# Designing a nanobody against a flavin reductase

The starting design is a nanobody (VHH) of 121 residues, modelled with its CDR3 loop lying against a flavin reductase from Micromonosporaceae. The target sequence may represent just one domain of that protein.

Target sequence: MTTHLPVTPAWTCGGCGADWPCQTRRCELRAEYQRAPVSLALYLAAQLVDAAQDLSHVPAGHLHHRFLGWTR

Starting nanobody: QWQLVESGGGLVQAGGSLRLSCTASGFTLSITEEGWYRQTAGNEREWVALIYSDGTTKYADSVKGRFTISRDNAKNTVYLQMNSLKPEDTAVYYCTAEVYDPILDLLRLYWGQGTPVTVSS

Folding the sequences together gives this model.
């Protein structure tokens, strides 16, 4: 696994094993969406919806902060 | 619906051999990786052997030279040949399949139900 995509249902990074989105993926997404913050938010929100079903034991506010809080 | 059906587990004496099989069916997305994990009582599941869609294989250090993973694409079946078994190989062995979901741009890891292997001394 050489890409930093999430591996469900655990939502760990396939490339490094950290909780997704990992630091590498955050850097990649910042570069890719440099001028498109709404598009980045929509991409991450789609992931968050799926993650909330897999990680139903984690409070929704914690998941929201994890997926979207780093984007400002 | 998708299925991963494992077989071949059981009880074997140390130094013996077992061959585990895992047949995949009902997957609508491309499988990118198949493999085997194992879990001993009270511990997390650990990676044992992986086979990628290009045929490349990887093994955990603890099983290198003793275990061989292979795939029969015509049967959608992955095998784990376990030779020179040791008591520390005693575990529940889980077949896995990893698929790419292009709609969400993520990897989904699917697990079989597990097949117990006991290696007696």
């Amino acid at each position: 696994m050489t890409t930093h995509l999430p591996v469900t249902p655990a939502w760990t990074c396939g490339g490094c094993g950290a909780d997704w989105p990992c630091q590498t993926r955050r850097c990649e997404l910042r570069a890719e969406y440099q001028r498109a913050p709404v598009s980045l938010a929509l991409y991450l929100a789609a992931q968050l919806v799926d993650a909330a079903q897999d990680l139903s034991h984690v409070p929704a506010g914690h998941l929201h902060h994890r997926f979207l809080g780093w984007t400002r | 619906q998708w299925q991963l059906v494992e077989s071949g587990g059981g009880l074997v004496q140390a130094g013996g051999s077992l061959r585990l099989s895992c047949t995949a069916s009902g997957f609508t997305l491309s499988i990118t990786e198949e493999g085997w994990y194992r879990q001993t009582a009270g511990n997390e599941r650990e990676w044992v052997a992986l086979i990628y869609s290009d045929g490349t294989t990887k093994y955990a250090d603890s099983v290198k030279g003793r275990f061989t993973i292979s795939r029969d694409n015509a049967k959608n079946t992955v095998y784990l040949q376990m030779n020179s078994l040791k008591p520390e190989d005693t575990a529940v062995y889980y077949c896995t399949a990893e698929v790419y979901d292009p709609i969400l741009d993520l990897l989904r890891l699917y697990w079989g139900q597990g097949t117990p292997v006991t290696v007696s001394s």

Nothing here is measured: the structures are predictions, and every judgment of binding is drawn from them. Residues are numbered sequentially along each chain, not by an antibody scheme.

Binder L107 and L109 form backbone hydrogen bonds with a target strand, L107 with P6 and T8, and L109 with T8. Nonpolar contacts surround this pairing: binder Y100 rests on target L5, L106 on target P6, T8 and W11, L107 on target L5 and V7, and L109 on target V7.

The loop also reaches the target's helices. Binder D105 forms a salt bridge with target R25 and both hydrogen-bonds to and leans against target Y43. Binder L104 lies against target D50 while its backbone hydrogen-bonds to target Q47, and binder R108 forms a salt bridge with D50.

Each round makes a mutation in the reference, meaning the best design so far, and compares the two. The starting design is the first reference.

## Round 1: D105I

What happens when the CDR3 aspartate at 105 becomes isoleucine?

Result: The variant is predicted to bind more weakly, so the reference stays. Isoleucine can form neither the salt bridge to target R25 nor the side-chain hydrogen bond to Y43. Their loss is a likely cause, although the variant cannot be placed reliably on the target.

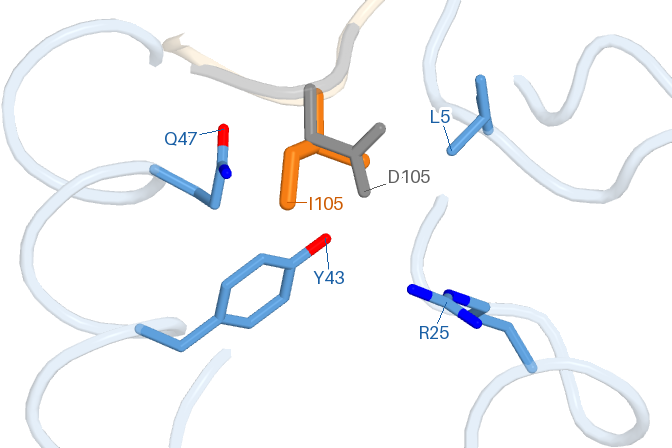
D105I, with the variant laid onto the reference pose, showing the old side chain in gray, the new one in orange, and target L5, R25, Y43 and Q47 in blue. Dashes in these pictures mark polar contacts in a single prediction; the text goes by what most predictions agree on, which may be fewer bonds.

## Round 2: L106I

How does the design respond when L106 in CDR3 changes to its isomer, isoleucine?

Result: L106I is predicted to impair binding severely and is dropped. Leucine nestles against target P6, T8 and W11, while the variant's position is uncertain. Isoleucine is similarly hydrophobic but branches closer to the backbone, which suggests that shape matters here.

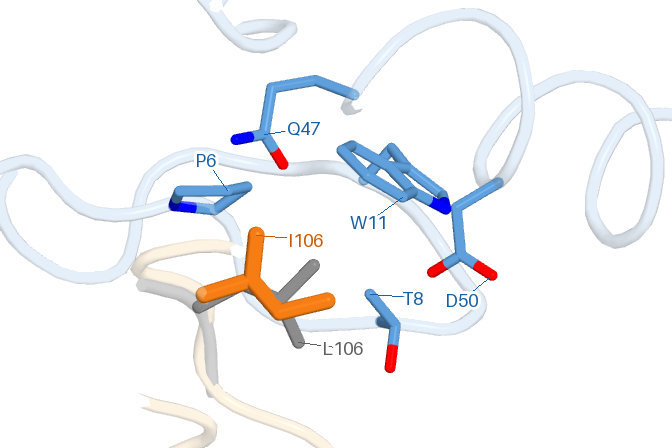
L106I beside target P6, T8, W11, Q47 and D50.

## Round 3: L106D

What does aspartate do at the same position?

Result: This variant is predicted to bind far more weakly, and L106 remains. No dependable pose emerges. A short, charged side chain is probably a poor substitute for leucine against the rings of target P6 and W11.

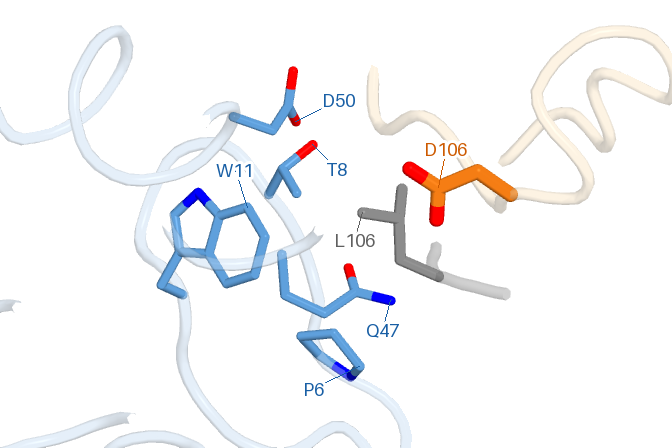
L106D laid onto the reference pose, with target P6, T8, W11, Q47 and D50.

## Round 4: E98I

What follows from replacing E98, early in CDR3, with isoleucine?

Result: The mutation is predicted to improve binding, and the E98I design becomes the reference. Glutamate only grazes target V7, and isoleucine makes no lasting contact with the target, so contacts do not explain the gain. Removing a negative charge near a nonpolar surface may help, as may a change in the loop's preferred shape.

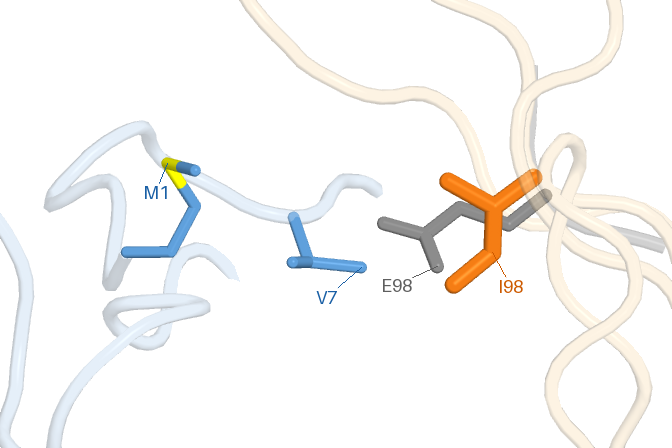
E98I with target M1 and V7.

## Round 5: S30D

Does changing S30 in CDR1 to aspartate make a difference?

Result: Predicted binding is essentially unchanged, and S30D is not carried forward. Neither residue holds a contact with the target, which may be why the added charge matters so little.

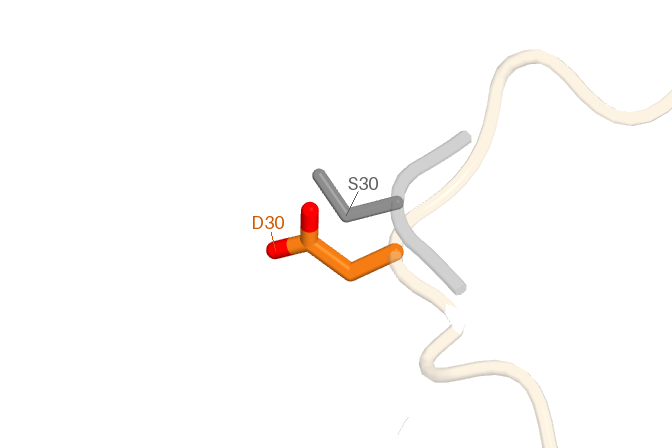
S30D, with no target residue near enough to draw.

## Round 6: D105I

How does isoleucine at 105 fare with E98I in place?

Result: Again D105I is predicted to impair binding, and it is set aside. This time isoleucine can be seen resting against target L5 and Y43. The salt bridge to R25 and the hydrogen bond to Y43 are gone, and binder L104 no longer lies against target D50. The new nonpolar contact apparently cannot repay these losses.

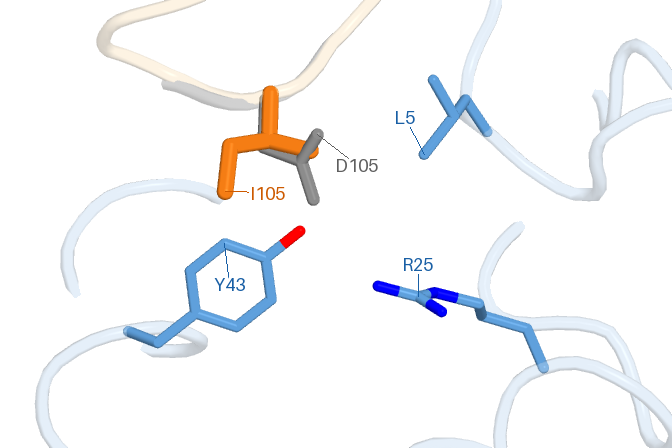
D105I near target L5, R25 and Y43.

## Round 7: D105G

What if position 105 becomes glycine, which has no side chain?

Result: The nanobody is predicted to bind much more weakly, so the reference keeps D105. Glycine has nothing with which to reach target R25 or Y43, and it may also loosen the loop. Both explanations are inferences, as the variant has no trustworthy pose.

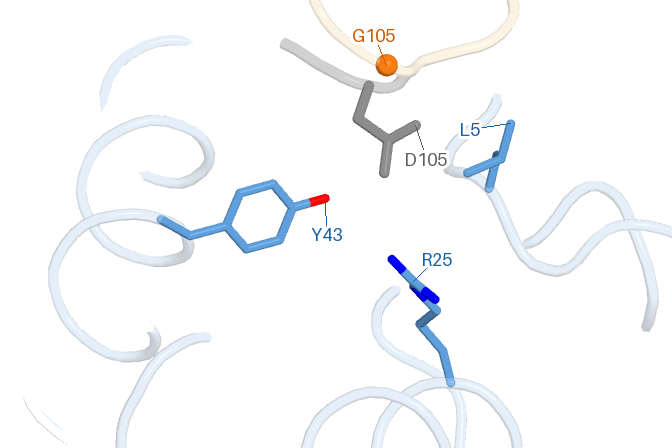
D105G with target L5, R25 and Y43.

## Round 8: L104R

What is the effect of exchanging L104 in CDR3 for arginine?

Result: The variant is predicted to bind more tightly, and L104R joins E98I in the reference. Where leucine merely lies against target D50, arginine forms a salt bridge with it, and the backbone hydrogen bond to target Q47 survives. Binder D105 gains its own backbone hydrogen bond to Q47, while binder R108 gives up its salt bridge to D50. The target's acid thus changes partners, and position 104 may be the better place from which to reach it.

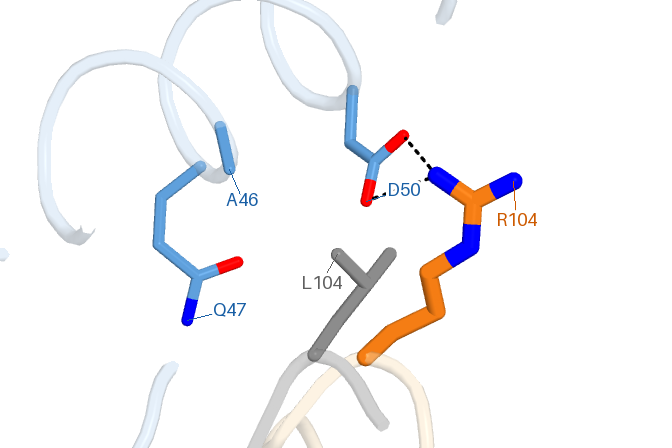
L104R alongside target A46, Q47 and D50.

## Round 9: L109D

How does aspartate behave in place of L109, late in CDR3?

Result: L109D is predicted to impair binding greatly and is discarded. Both residues make the same backbone hydrogen bond with target T8, so the contacts leave the drop unexplained. Aspartate generally favors strands less than leucine does, and its charge may be costly so close to target V7.

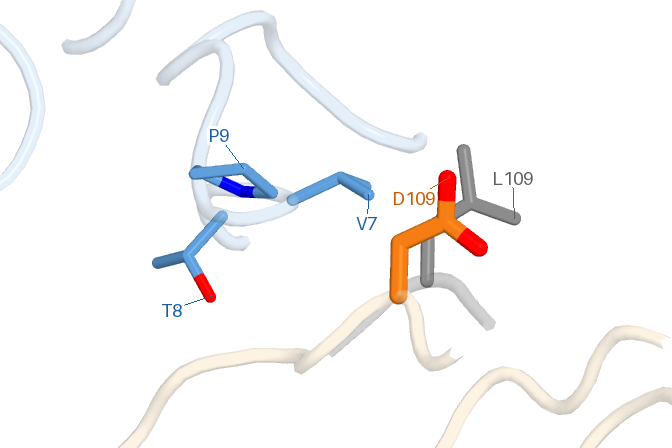
L109D next to target V7, T8 and P9.

## Round 10: D105V

What does the small, branched valine do at position 105?

Result: With D105V, the design is predicted to bind more weakly, leaving the reference as it is. Valine only brushes target L5, P6 and Y43, and aspartate's polar links to R25, Y43 and Q47 disappear. Similar size seems insufficient without the carboxylate.

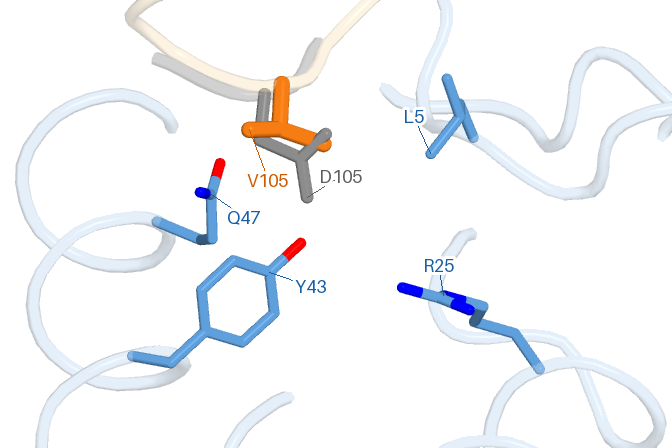
D105V with target L5, R25, Y43 and Q47.

## Round 11: L107D

What happens when L107 in CDR3 becomes aspartate?

Result: The variant is predicted to bind far more weakly and is not kept. Leucine covers target L5 and V7 while its backbone pairs with P6 and T8. With aspartate, the nanobody's placement becomes uncertain, plausibly because a carboxylate would have to shed water to sit on this nonpolar patch.

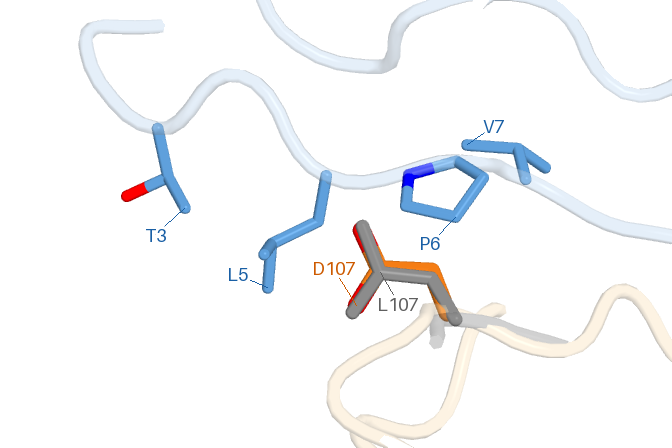
L107D beside target T3, L5, P6 and V7.

## Round 12: D105Y

How does an aromatic residue, tyrosine, fare at 105?

Result: This mutation is predicted to impair binding, and D105 stays. Tyrosine leans on target L5 but reproduces none of aspartate's bonds to R25, Y43 or Q47. As with isoleucine, nonpolar contact appears to be a poor trade for that network.

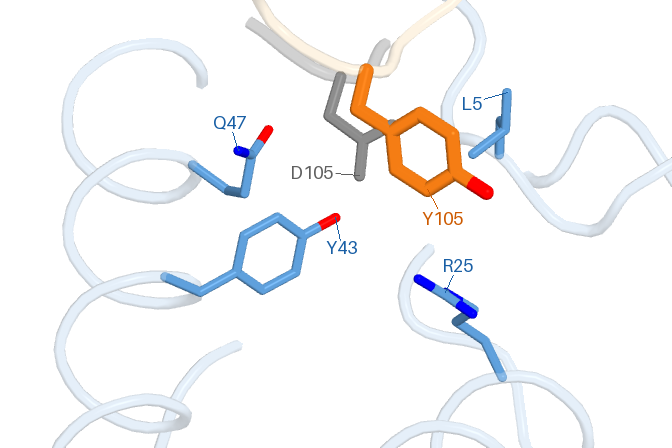
D105Y near target L5, R25, Y43 and Q47.

## Round 13: L106Y

What about tyrosine at the neighboring position, 106?

Result: Binding is predicted to stay about the same, so the reference retains leucine. Tyrosine preserves the contacts with target P6, T8 and W11, and also touches and hydrogen-bonds to target D50. Meanwhile, binder D105 loses its backbone hydrogen bond to target Q47, so gain and loss may cancel. Taken with L106I and L106D, this suggests a site that suits a sizable, largely nonpolar side chain with no branch at its first carbon.

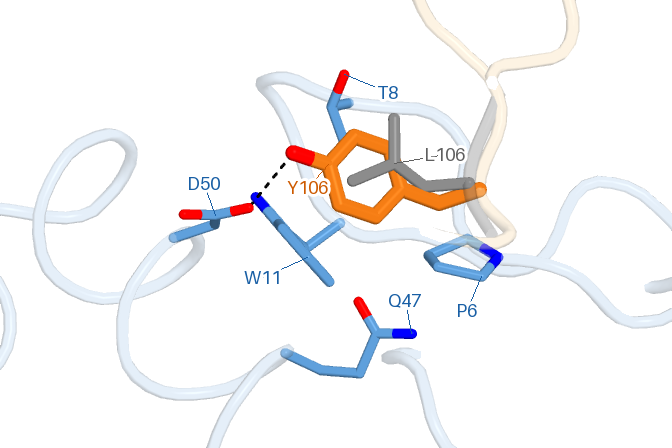
L106Y with target P6, T8, W11, Q47 and D50.

## Round 14: R108Y

What comes of replacing R108 in CDR3 with tyrosine?

Result: R108Y is predicted to impair binding sharply and is left behind. In this reference, arginine makes only glancing contact with target T8, and tyrosine does the same. The contacts offer no explanation, though arginine might contribute through its charge or its effect on the loop.

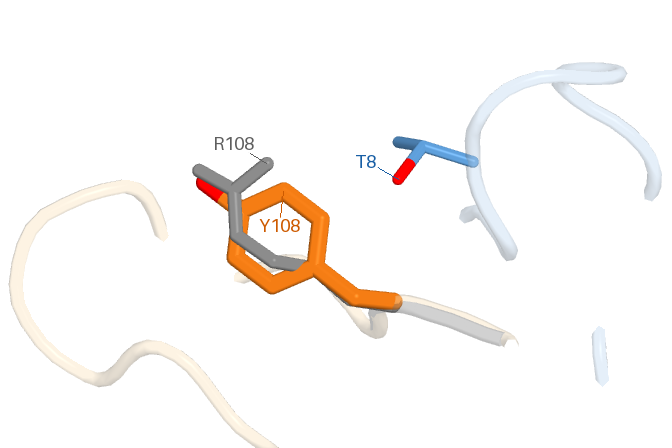
R108Y and target T8.

## Round 15: T32V

How does the design respond when T32 in CDR1 becomes valine?

Result: It is predicted to bind more tightly, and T32V enters the reference alongside E98I and L104R. Neither residue touches the target consistently, so any benefit is probably indirect. Swapping a hydroxyl for a methyl group could improve packing within the nanobody.

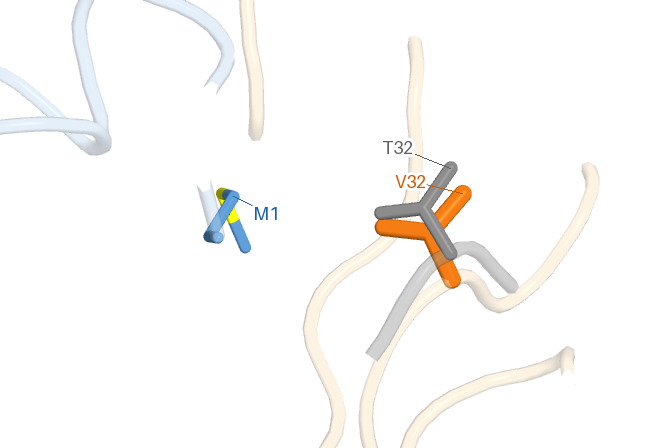
T32V with target M1.

## Round 16: L107E

What does glutamate, one carbon longer than aspartate, do at 107?

Result: The variant is predicted to bind much more weakly, and L107 is retained. Glutamate keeps leucine's contacts with target L5 and V7 and the backbone bonds to P6 and T8. With the partners unchanged, the likely cost is placing a charge against nonpolar side chains.

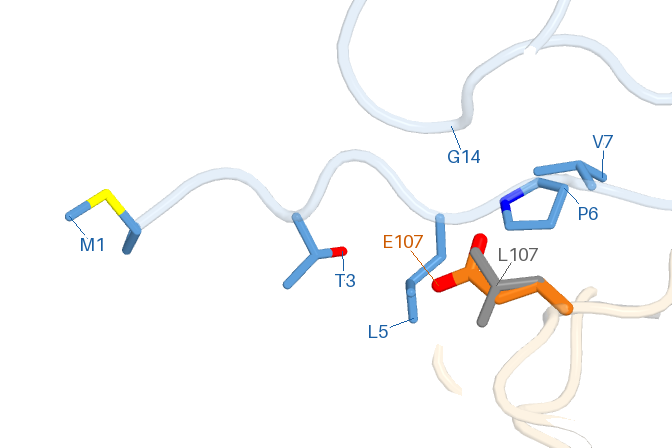
L107E with target M1, T3, L5, P6, V7 and G14.

## Round 17: R108S

What if position 108 carries a small, polar serine?

Result: The change is predicted to impair binding, so R108 stays. Serine forms a hydrogen bond to target T8, which arginine only skims, so the contacts do not account for the loss. Both serine and tyrosine remove a long, positively charged side chain, a possible shared cause.

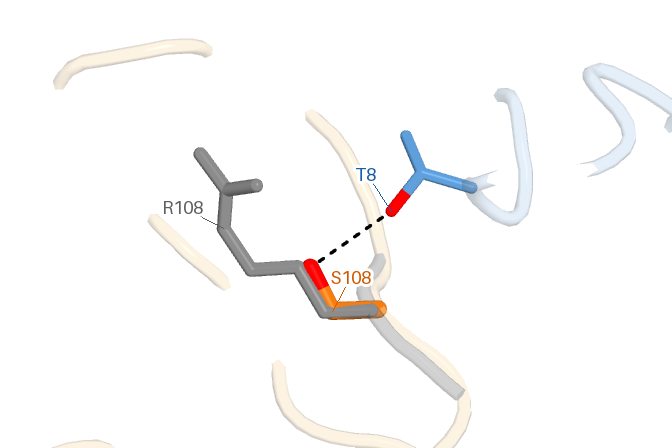
R108S beside target T8.

## Round 18: L107I

How does isoleucine compare with leucine at 107?

Result: The L107I variant is predicted to bind far more weakly, and the reference stands. Isoleucine still meets target L5 and V7, and the backbone still pairs with P6 and T8. Charge therefore cannot explain every loss at this position. Leucine's particular shape probably matters too, in a way these contacts do not reveal.

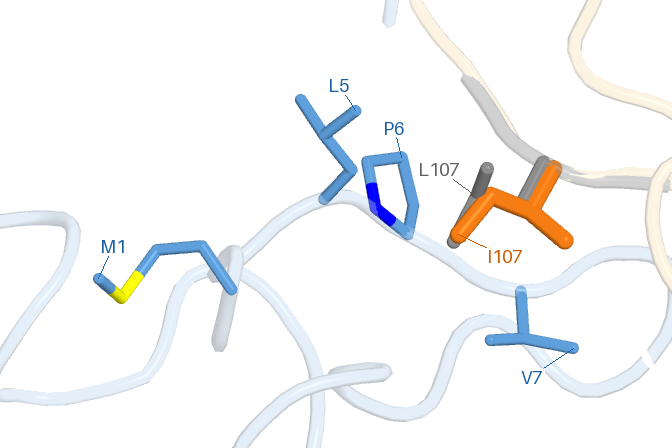
L107I near target M1, L5, P6 and V7.

## The final design

The best design overall carries T32V, E98I and L104R. It is predicted to bind far more tightly than the starting nanobody, with moderate confidence in the modelled interface.

Final nanobody: QWQLVESGGGLVQAGGSLRLSCTASGFTLSIVEEGWYRQTAGNEREWVALIYSDGTTKYADSVKGRFTISRDNAKNTVYLQMNSLKPEDTAVYYCTAIVYDPIRDLLRLYWGQGTPVTVSS

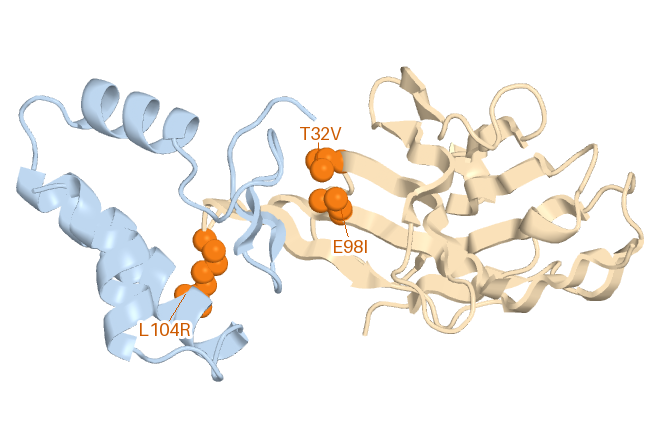
The final complex, with the target in pale blue, the binder in pale orange, and the side chains changed by T32V, E98I and L104R as orange spheres.

## What this target wants from a binder

The predictions favor a CDR3 that pairs its backbone with the target strand at P6 and T8, through binder positions 107 and 109, and covers the nearby nonpolar surface. Leucine is preferred at 107, over target L5 and V7, and at 109. Position 106 accepts leucine or tyrosine against target P6, T8 and W11. Binder Y100 also rests on target L5, but no round tests it.

Toward the helices, the predictions favor complementary charges: aspartate at binder 105 for target R25 and Y43, and arginine at binder 104 for target D50, with the backbone of both bonding to target Q47. They also favor V32, I98 and R108 in the binder, although these have little or no direct contact in the final model.

The changes they disfavor are acidic residues at 106, 107 or 109, isoleucine at 106 or 107, hydrophobic or aromatic residues or glycine at 105, and tyrosine or serine at 108. Several of these keep or even add contacts, which suggests that a side chain's charge and shape matter as much as which residues it touches.